Scientist: The target is a bacterial PAS/PAC domain. The site combines helices rich in charged residues with strands that offer hydrophobic side chains and exposed backbone.

The target sequence is: MVDFDTIAARLVTETEEAIIYATRDGIIRLWNGGSEKLFGYTAGEALGKSLDIIIPEKHRKAHWDGWDRVMESGETRYGSEPLNVPGIRADGSKMSLEFSITILKDDSGKIEGVAAFLRDVTANWDEKKALRIRIKELERQIEGH

The starting minibinder, 90 residues long, is: SKKELAKRLKKLLKKEVEKAEKAEKEAKARGEKPKGGPGNGGPSFAQVEVAKHILPSPTEDALEMLEMNMSLFSDLPEAKEILKEYIDLL

The predicted pose of the binder on its target:
């Protein structure tokens, strides 16, 4: 019987979903195959780096302000809804990210780090925008007759 | 115009961020952990985080970020109005 820890490690490694773990200071310690595909950095390039590498420069202050609030409060309080923010790939191209986080704490309740689960929603978002435009065009055509 | 809608949005969101930062400063002065969210007397941490991404963004990006995150801002009537007007301009 394969034990739980072995299965969990294989799931994180083998999933196509992007999973990142960063310590309290925002340093990347886990960067799975899904993250390599999503952002274009290998694990060797990303491990030991700041989360800055996936955050557009103009948004880094907002990210670290939110990070500090989580570290101070011990809670995310994002509710059940994922957050949607800009990201940046290794090649410098922009992306729209949808993400959620899980906080890992030690026995005393102090935060050790944060796991993030991320999805690229750029294409899905572009498709939704195109559909809205098409619907409004059809509505105008119908109203003109 | 989209530019006017983005200005309204940023004014609204700057006000919300200021409310949250004031509440956090006051809680810290009392030796308490910060609170946020509906029913806790101010904007949620998620609302503040997204707002802080919108504020430095260009007009189109700001309005798109509002739309992508509208479920977070459903308790702000003016945000709903801005989104409605933005969609009508598309």
């Amino acid at each position: 019987m394969v034990d739980f820890d072995t299965i969990a490690a294989r799931l994180v490694t083998e999933t196509e979903e992007a999973i990142i773990y960063a310590t309290r200071d925002g340093i990347i310690r886990l960067w799975n195959g899904g993250s390599e595909k999503l952002f274009g950095y290998t694990a060797g390039e990303a491990l030991g780096k700041s989360l800055d590498i996936i955050i557009p420069e103009k948004h880094r202050k907002a990210h670290w302000d939110g990070w500090d609030r989580v570290m101070e409060s011990g809670e995310t309080r994002y509710g059940s809804e994922p957050l949607n923010v800009p990201g940046i790939r290794a090649d410098g191209s922009k992306m729209s990210l949808e993400f959620s986080i899980t906080i890992l704490k030690d026995d005393s309740g102090k935060i050790e780090g944060v796991a993030a689960f991320l999805r690229d929603v750029t294409a899905n978002w572009d498709e939704k925008k195109a559909l809205r435009i098409r619907i409004k065009e059809l509505e105008r055509q119908i109203e003109g007759h | 115009s989209k530019k006017e809608l983005a200005k309204r949005l940023k004014k609204l969101l700057k006000k919300e961020v200021e409310k949250a930062e004031k509440a956090e400063k006051e809680a810290k002065a009392r030796g308490e952990k910060p609170k946020g969210g509906p029913g806790n007397g101010g904007p949620s941490f998620a609302q503040v985080e997204v707002a802080k991404h919108i504020l430095p963004s260009p007009t189109e990006d700001a309005l798109e970020m509002l739309e992508m995150n509208m479920s977070l801002f459903s308790d702000l009537p003016e945000a709903k109005e801005i989104l409605k007007e933005y969609i009508d301009l598309l």

Colleague: All structures and binding outcomes here are computed rather than measured. Each design is compared with the template, the best design so far.

Scientist: Binder Glu67, in helix 3, rests against target Trp125 and forms a salt bridge with Arg132. What is the binding outcome of E67Q?

Colleague: Predicted binding is about unchanged, and the template stays. Gln67 loses the salt bridge but still meets Trp125, suggesting that this charge pair is dispensable.

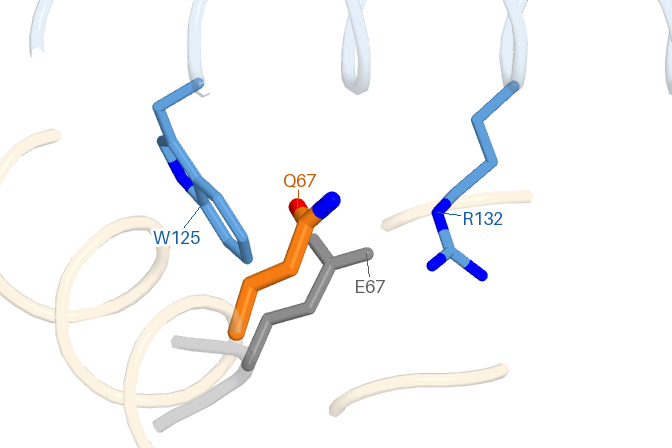
E67Q beside target Trp125 and Arg132, with the old side chain gray, the new one orange and target residues blue. Here and below, any dashes link polar atoms that lie close in one sampled model; a bond that most other predictions lack is treated as absent in the text.

Scientist: Nearby, binder Asn69 hydrogen-bonds to the backbone of target Asn84. What happens to affinity with N69F?

Colleague: Predicted affinity falls sharply, and no reliable bound structure emerges. A phenyl ring cannot supply that hydrogen bond and may be too bulky beside the strand.

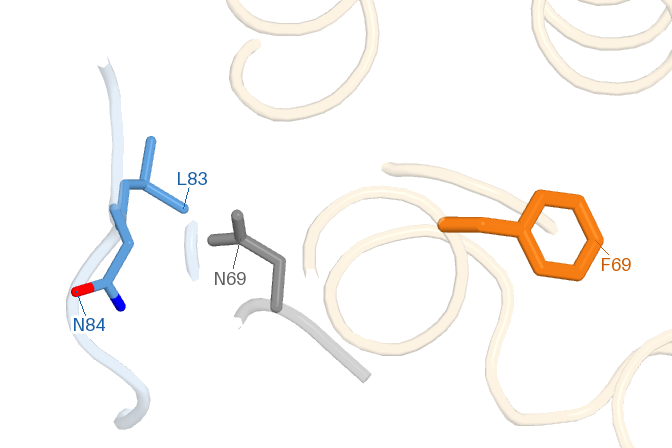
N69F overlaid on the template's pose, with target Leu83 and Asn84.

Scientist: Binder Ser71, also in helix 3, hydrogen-bonds to target Glu81. Does S71Y weaken or strengthen binding?

Colleague: It strengthens predicted binding, and this design becomes the template. Tyr71 lies against Glu81, so broader contact with that loop may outweigh the lost hydrogen bond.

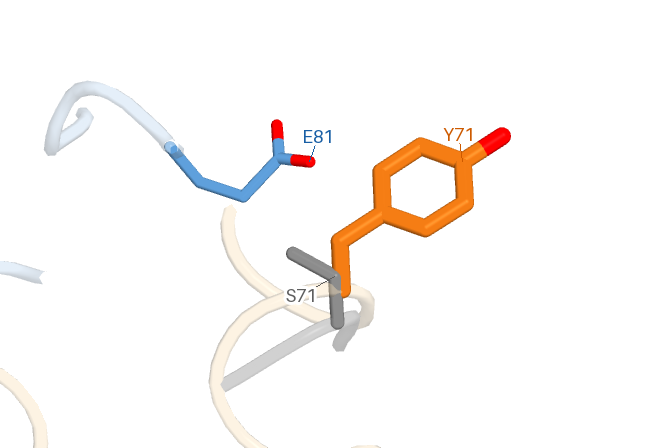
S71Y beside target Glu81.

Scientist: Binder Phe45, in helix 2, contacts target Arg69 and Ser73. Binder Met68, in helix 3, contacts target Trp125 and Asn84, with a backbone hydrogen bond to the latter. How would you characterise F45E+M68N?

Colleague: Very unfavourable: predicted binding suffers greatly, and the binder's placement becomes uncertain. Turning two hydrophobic side chains polar probably removes useful packing, though neither substitution can be blamed alone.

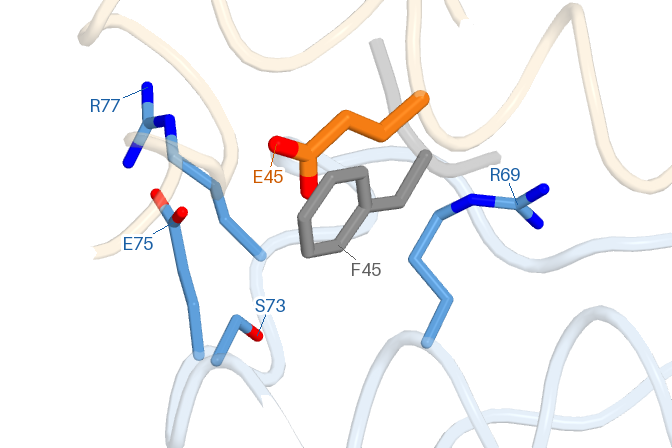
F45E overlaid on the template's pose, with target Arg69, Ser73, Glu75 and Arg77.

Scientist: Binder Glu49, in helix 2, hydrogen-bonds to target Tyr78. If E49Y were made, would binding suffer?

Colleague: Yes, predicted binding suffers badly on this template, so Glu49 stays. Losing the bond or adding bulk could be responsible, but there is no dependable pose to show which.

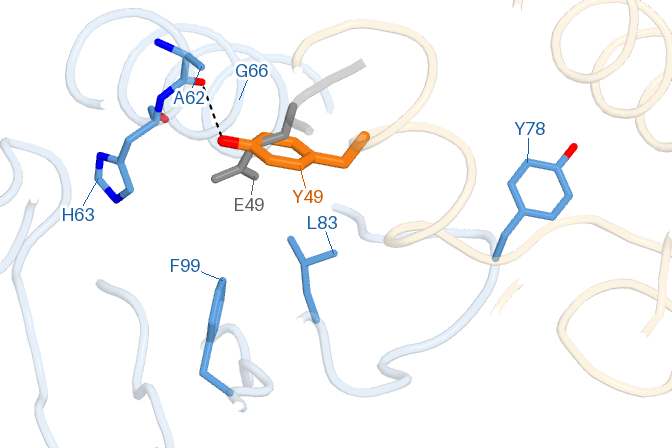
E49Y with target Ala62, His63, Gly66, Tyr78, Leu83 and Phe99.

Scientist: Binder Glu64, in helix 3, lies against target Lys129 and forms a salt bridge with it. The binder's own Leu83, in helix 4, has no consistent target contact. What is the outcome of E64D+L83R?

Colleague: Predicted binding improves, and both substitutions enter the template. The shorter Asp64 keeps the salt bridge, while Arg83 sits near the similarly charged target Arg132. These contacts don't explain the gain, and neither substitution can take sole credit.

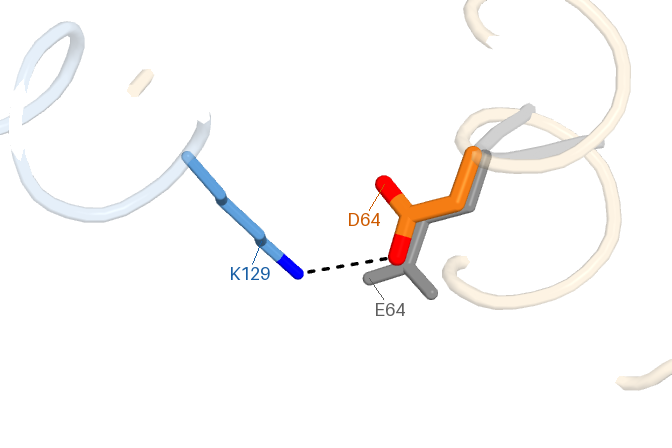
E64D beside target Lys129.

Scientist: Binder Phe45 still contacts target Arg69 and Ser73, while binder Glu67 touches target Trp125 and pairs with Arg132. What happens to affinity with F45Q+E67L?

Colleague: Modelled affinity drops steeply, leaving no trustworthy pose. Since position 67 tolerates losing its charge in E67Q, removal of the Phe45 ring is a plausible cause, although the leucine could also contribute.

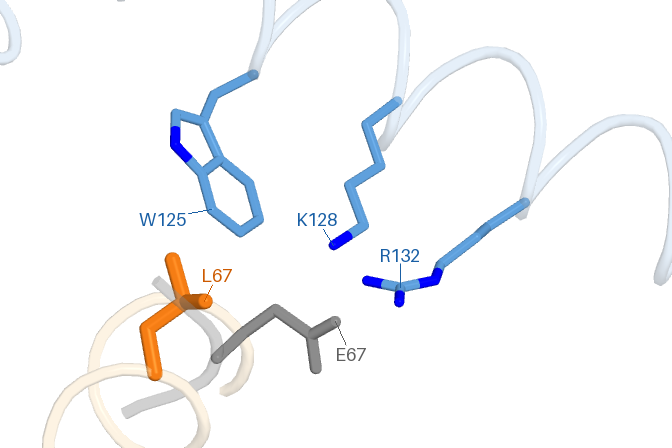
E67L overlaid on the template's pose, with target Trp125, Lys128 and Arg132.

Scientist: Binder Glu24, in helix 1, forms a salt bridge with target Arg69. Does E24D weaken or strengthen binding?

Colleague: Neither; predicted binding is about steady, and Glu24 stays. Aspartate keeps the bridge, so either acid seems able to reach. Elsewhere, binder Pro34 gains contact with target Glu72, and binder Lys52 is no longer near target Arg69.

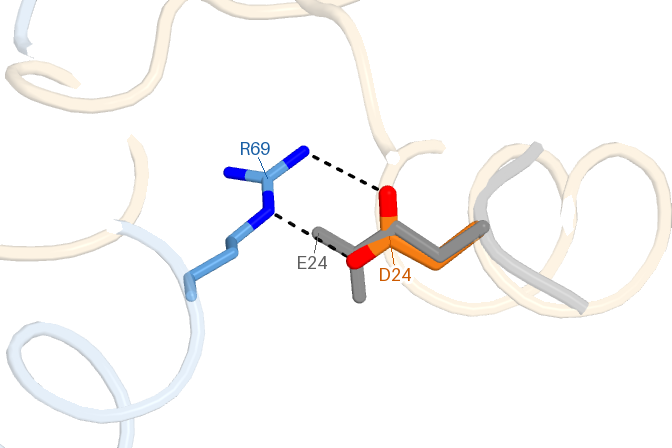
E24D beside target Arg69.

Scientist: Binder His53, in helix 2, makes a backbone hydrogen bond to target His59 and nestles against His59, Ala62 and Val85. How would you characterise H53N?

Colleague: Unfavourable: computed binding suffers. Asn53 keeps the backbone bond, adds another hydrogen bond to His59 and reaches target Pro86, but loses Ala62. The ring's fit may matter more than an extra polar interaction.

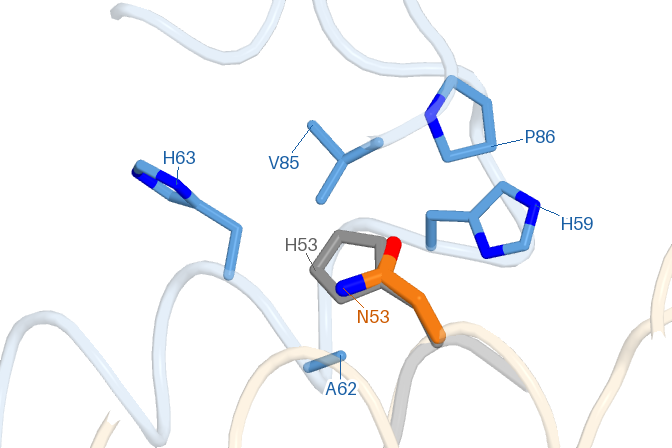
H53N with target His59, Ala62, His63, Val85 and Pro86.

Scientist: In the current template, binder Glu49 forms a salt bridge with target Arg77 and touches target Leu83. If E49Y were made here, would binding suffer?

Colleague: No, predicted binding improves, and this becomes the template. Tyr49 hydrogen-bonds to target His63 and settles against His63, Leu83, Val85 and Phe99. This largely hydrophobic patch appears to suit a ring with a polar tip. The earlier E49Y design lacks only E64D+L83R, so the background matters, perhaps by altering how the binder sits.

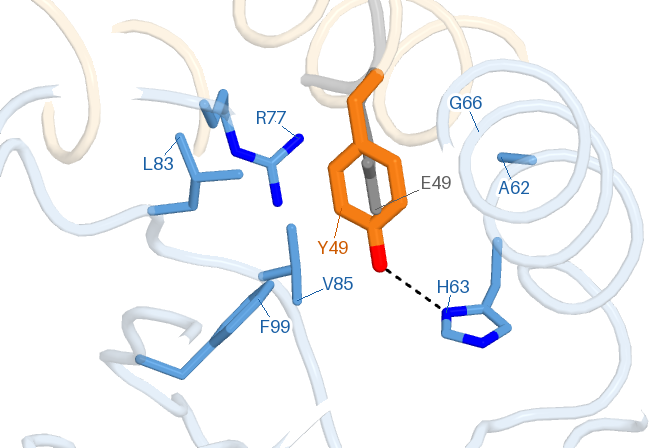
E49Y with target residues including His63, Arg77, Leu83, Val85 and Phe99.

Scientist: Binder His53 sits against target His59, Ala62 and Val85, and binder Asn69 bonds to the backbone of target Asn84. What is the outcome of H53F+N69H?

Colleague: Predicted binding is severely impaired, with no reliable placement. Both replacements are larger and change the available hydrogen-bonding groups, which may disrupt closely fitted contacts. Their separate effects are unknown.

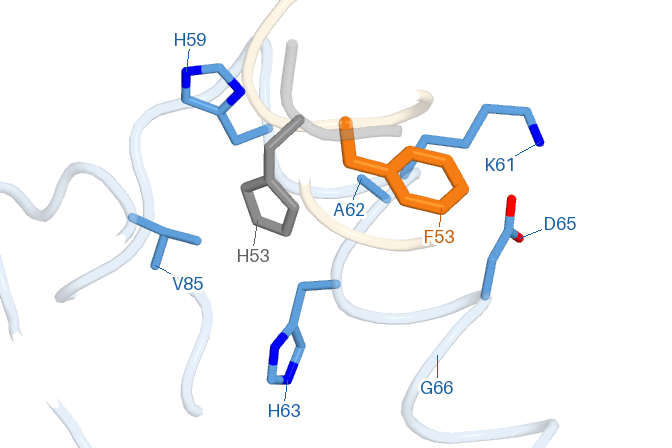
H53F overlaid on the template's pose, with target residues including His59, Ala62 and Val85.

Scientist: Binder Phe45 contacts target Arg69 and Ser73, while its helix neighbour Ala46 only grazes target Leu83. What happens to affinity with F45W+A46Y?

Colleague: Predicted affinity falls. Trp45 keeps the same partners, and Tyr46 lies against target Tyr78 and Leu83, so the contacts don't explain the loss. The combined bulk may simply fit less well.

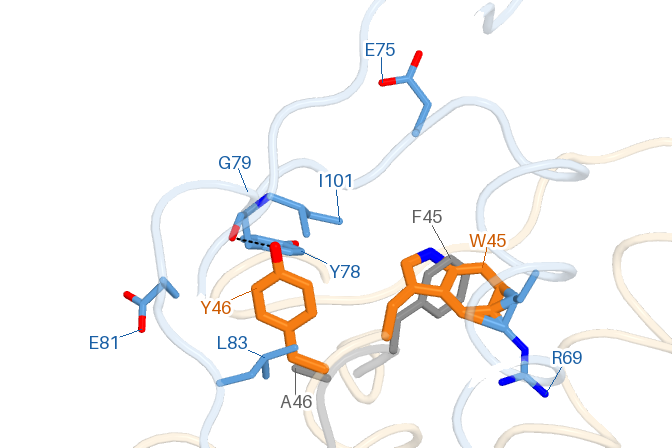
F45W+A46Y with target residues including Arg69, Tyr78 and Leu83.

Scientist: Binder Tyr71 rests against target Glu81. Does Y71Q weaken or strengthen binding?

Colleague: Neither; modelled binding is roughly steady, and Tyr71 stays. Gln71 only brushes Glu81, while binder Lys33 gains contact with target Ser73. Tyrosine's advantage over serine therefore may not depend on its ring.

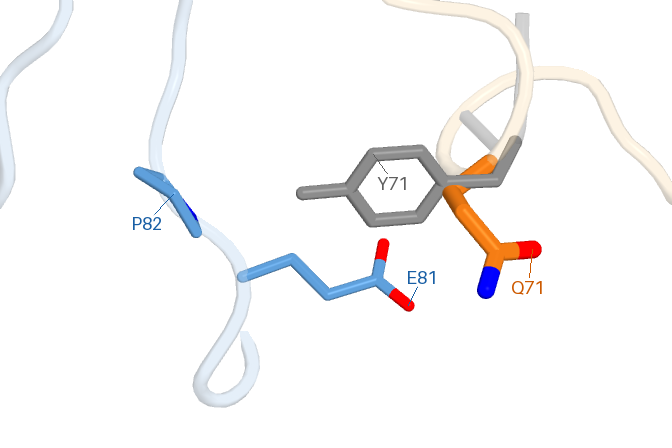
Y71Q beside target Glu81 and Pro82.

Scientist: Binder His53 has its backbone bond to target His59 and its contacts with His59, Ala62 and Val85. How would you characterise H53E?

Colleague: Strongly unfavourable: predicted binding suffers greatly. Glu53 touches the same residues and hydrogen-bonds to His59, but the backbone bond is gone. Placing a negative charge against alanine and valine is probably costly, and glutamate, like asparagine, lacks histidine's shape.

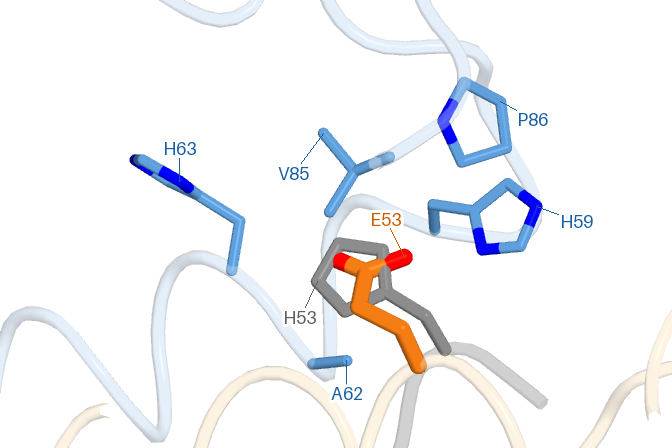
H53E with target His59, Ala62, His63, Val85 and Pro86.

Scientist: Binder Gly39 lies in a loop and has no lasting target contact. If G39E were made, would binding suffer?

Colleague: No, it is expected to hold about steady, and the template stays. Glu39 finds no regular partner either, which probably explains the tolerance.

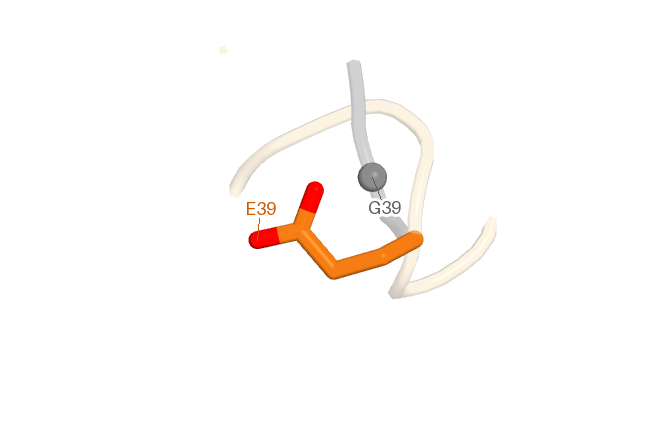
G39E, with no target residue close enough to be drawn.

Scientist: Binder Val50, in helix 2, lightly touches target Leu83. What is the outcome of V50Y?

Colleague: Predicted binding is greatly impaired. Tyr50 contacts target Leu83 and Asn84 and bonds to the Asn84 backbone, but binder Tyr49 loses both its hydrogen bond and its packing with target His63. The new ring seems to gain contacts at its neighbour's expense.

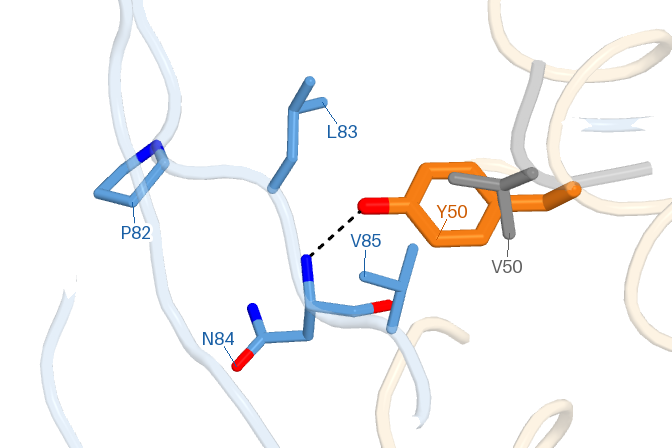
V50Y with target Pro82, Leu83, Asn84 and Val85.

Scientist: Binder Met68 lies against target Asn84 and Trp125. What happens to affinity with M68N alone?

Colleague: Computed affinity falls, so Met68 stays. Asn68 touches the same residues, but a short polar amide probably complements the tryptophan less well than methionine's flexible, hydrophobic chain.

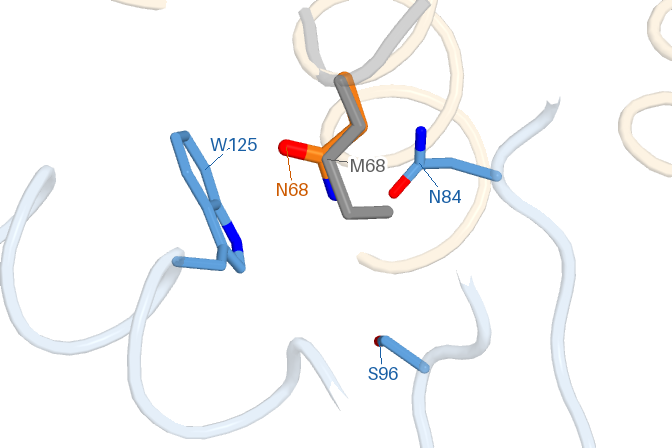
M68N with target Asn84, Ser96 and Trp125.

Scientist: Which design is best overall?

Colleague: The one carrying E49Y+E64D+S71Y+L83R. Its predicted binding is far better than the starting design's, and its interface is modelled with confidence.

Its sequence is: SKKELAKRLKKLLKKEVEKAEKAEKEAKARGEKPKGGPGNGGPSFAQVYVAKHILPSPTEDALDMLEMNMYLFSDLPEAKEIRKEYIDLL

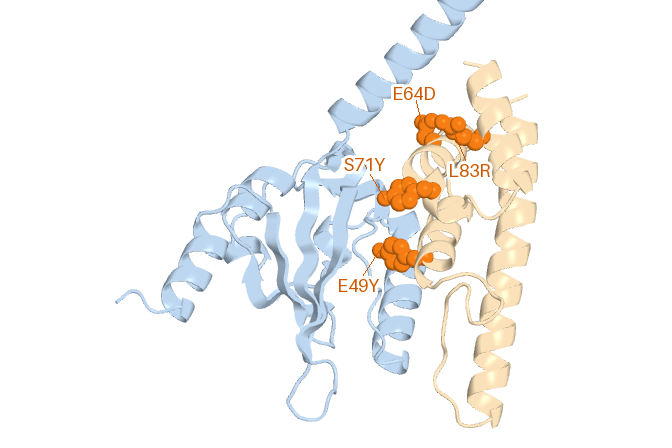
The whole final complex, with the target pale blue, the binder pale orange and side chains that differ from the start as orange spheres.

Scientist: What does this target want from a binder?

Colleague: The predictions favour an interface carried by binder helices 2 and 3. In helix 2, they favour Phe45 against target Arg69 and Ser73, and histidine at 53 against target His59, Ala62 and Val85. Tyrosine at binder position 49 suits the patch around target His63 and Phe99, though its benefit appears only with E64D+L83R present.

In helix 3, they favour hydrophobic Met68 beside target Trp125, the small amide of binder Asn69 at the target's Asn84 backbone, and tyrosine at binder position 71, where glutamine does about as well. Binder acids at 24 and 64 pair with target Arg69 and Lys129, whereas the charge at binder position 67 appears optional.

The predictions argue against large rings at binder positions 50 and 69, enlarging 45 and 46 together, asparagine or glutamate at 53, and asparagine at 68. Polar replacements at 45 also look risky, although they appear only alongside other substitutions. Added contacts can accompany weaker predicted binding, so judge each substitution by what it does to its neighbours too.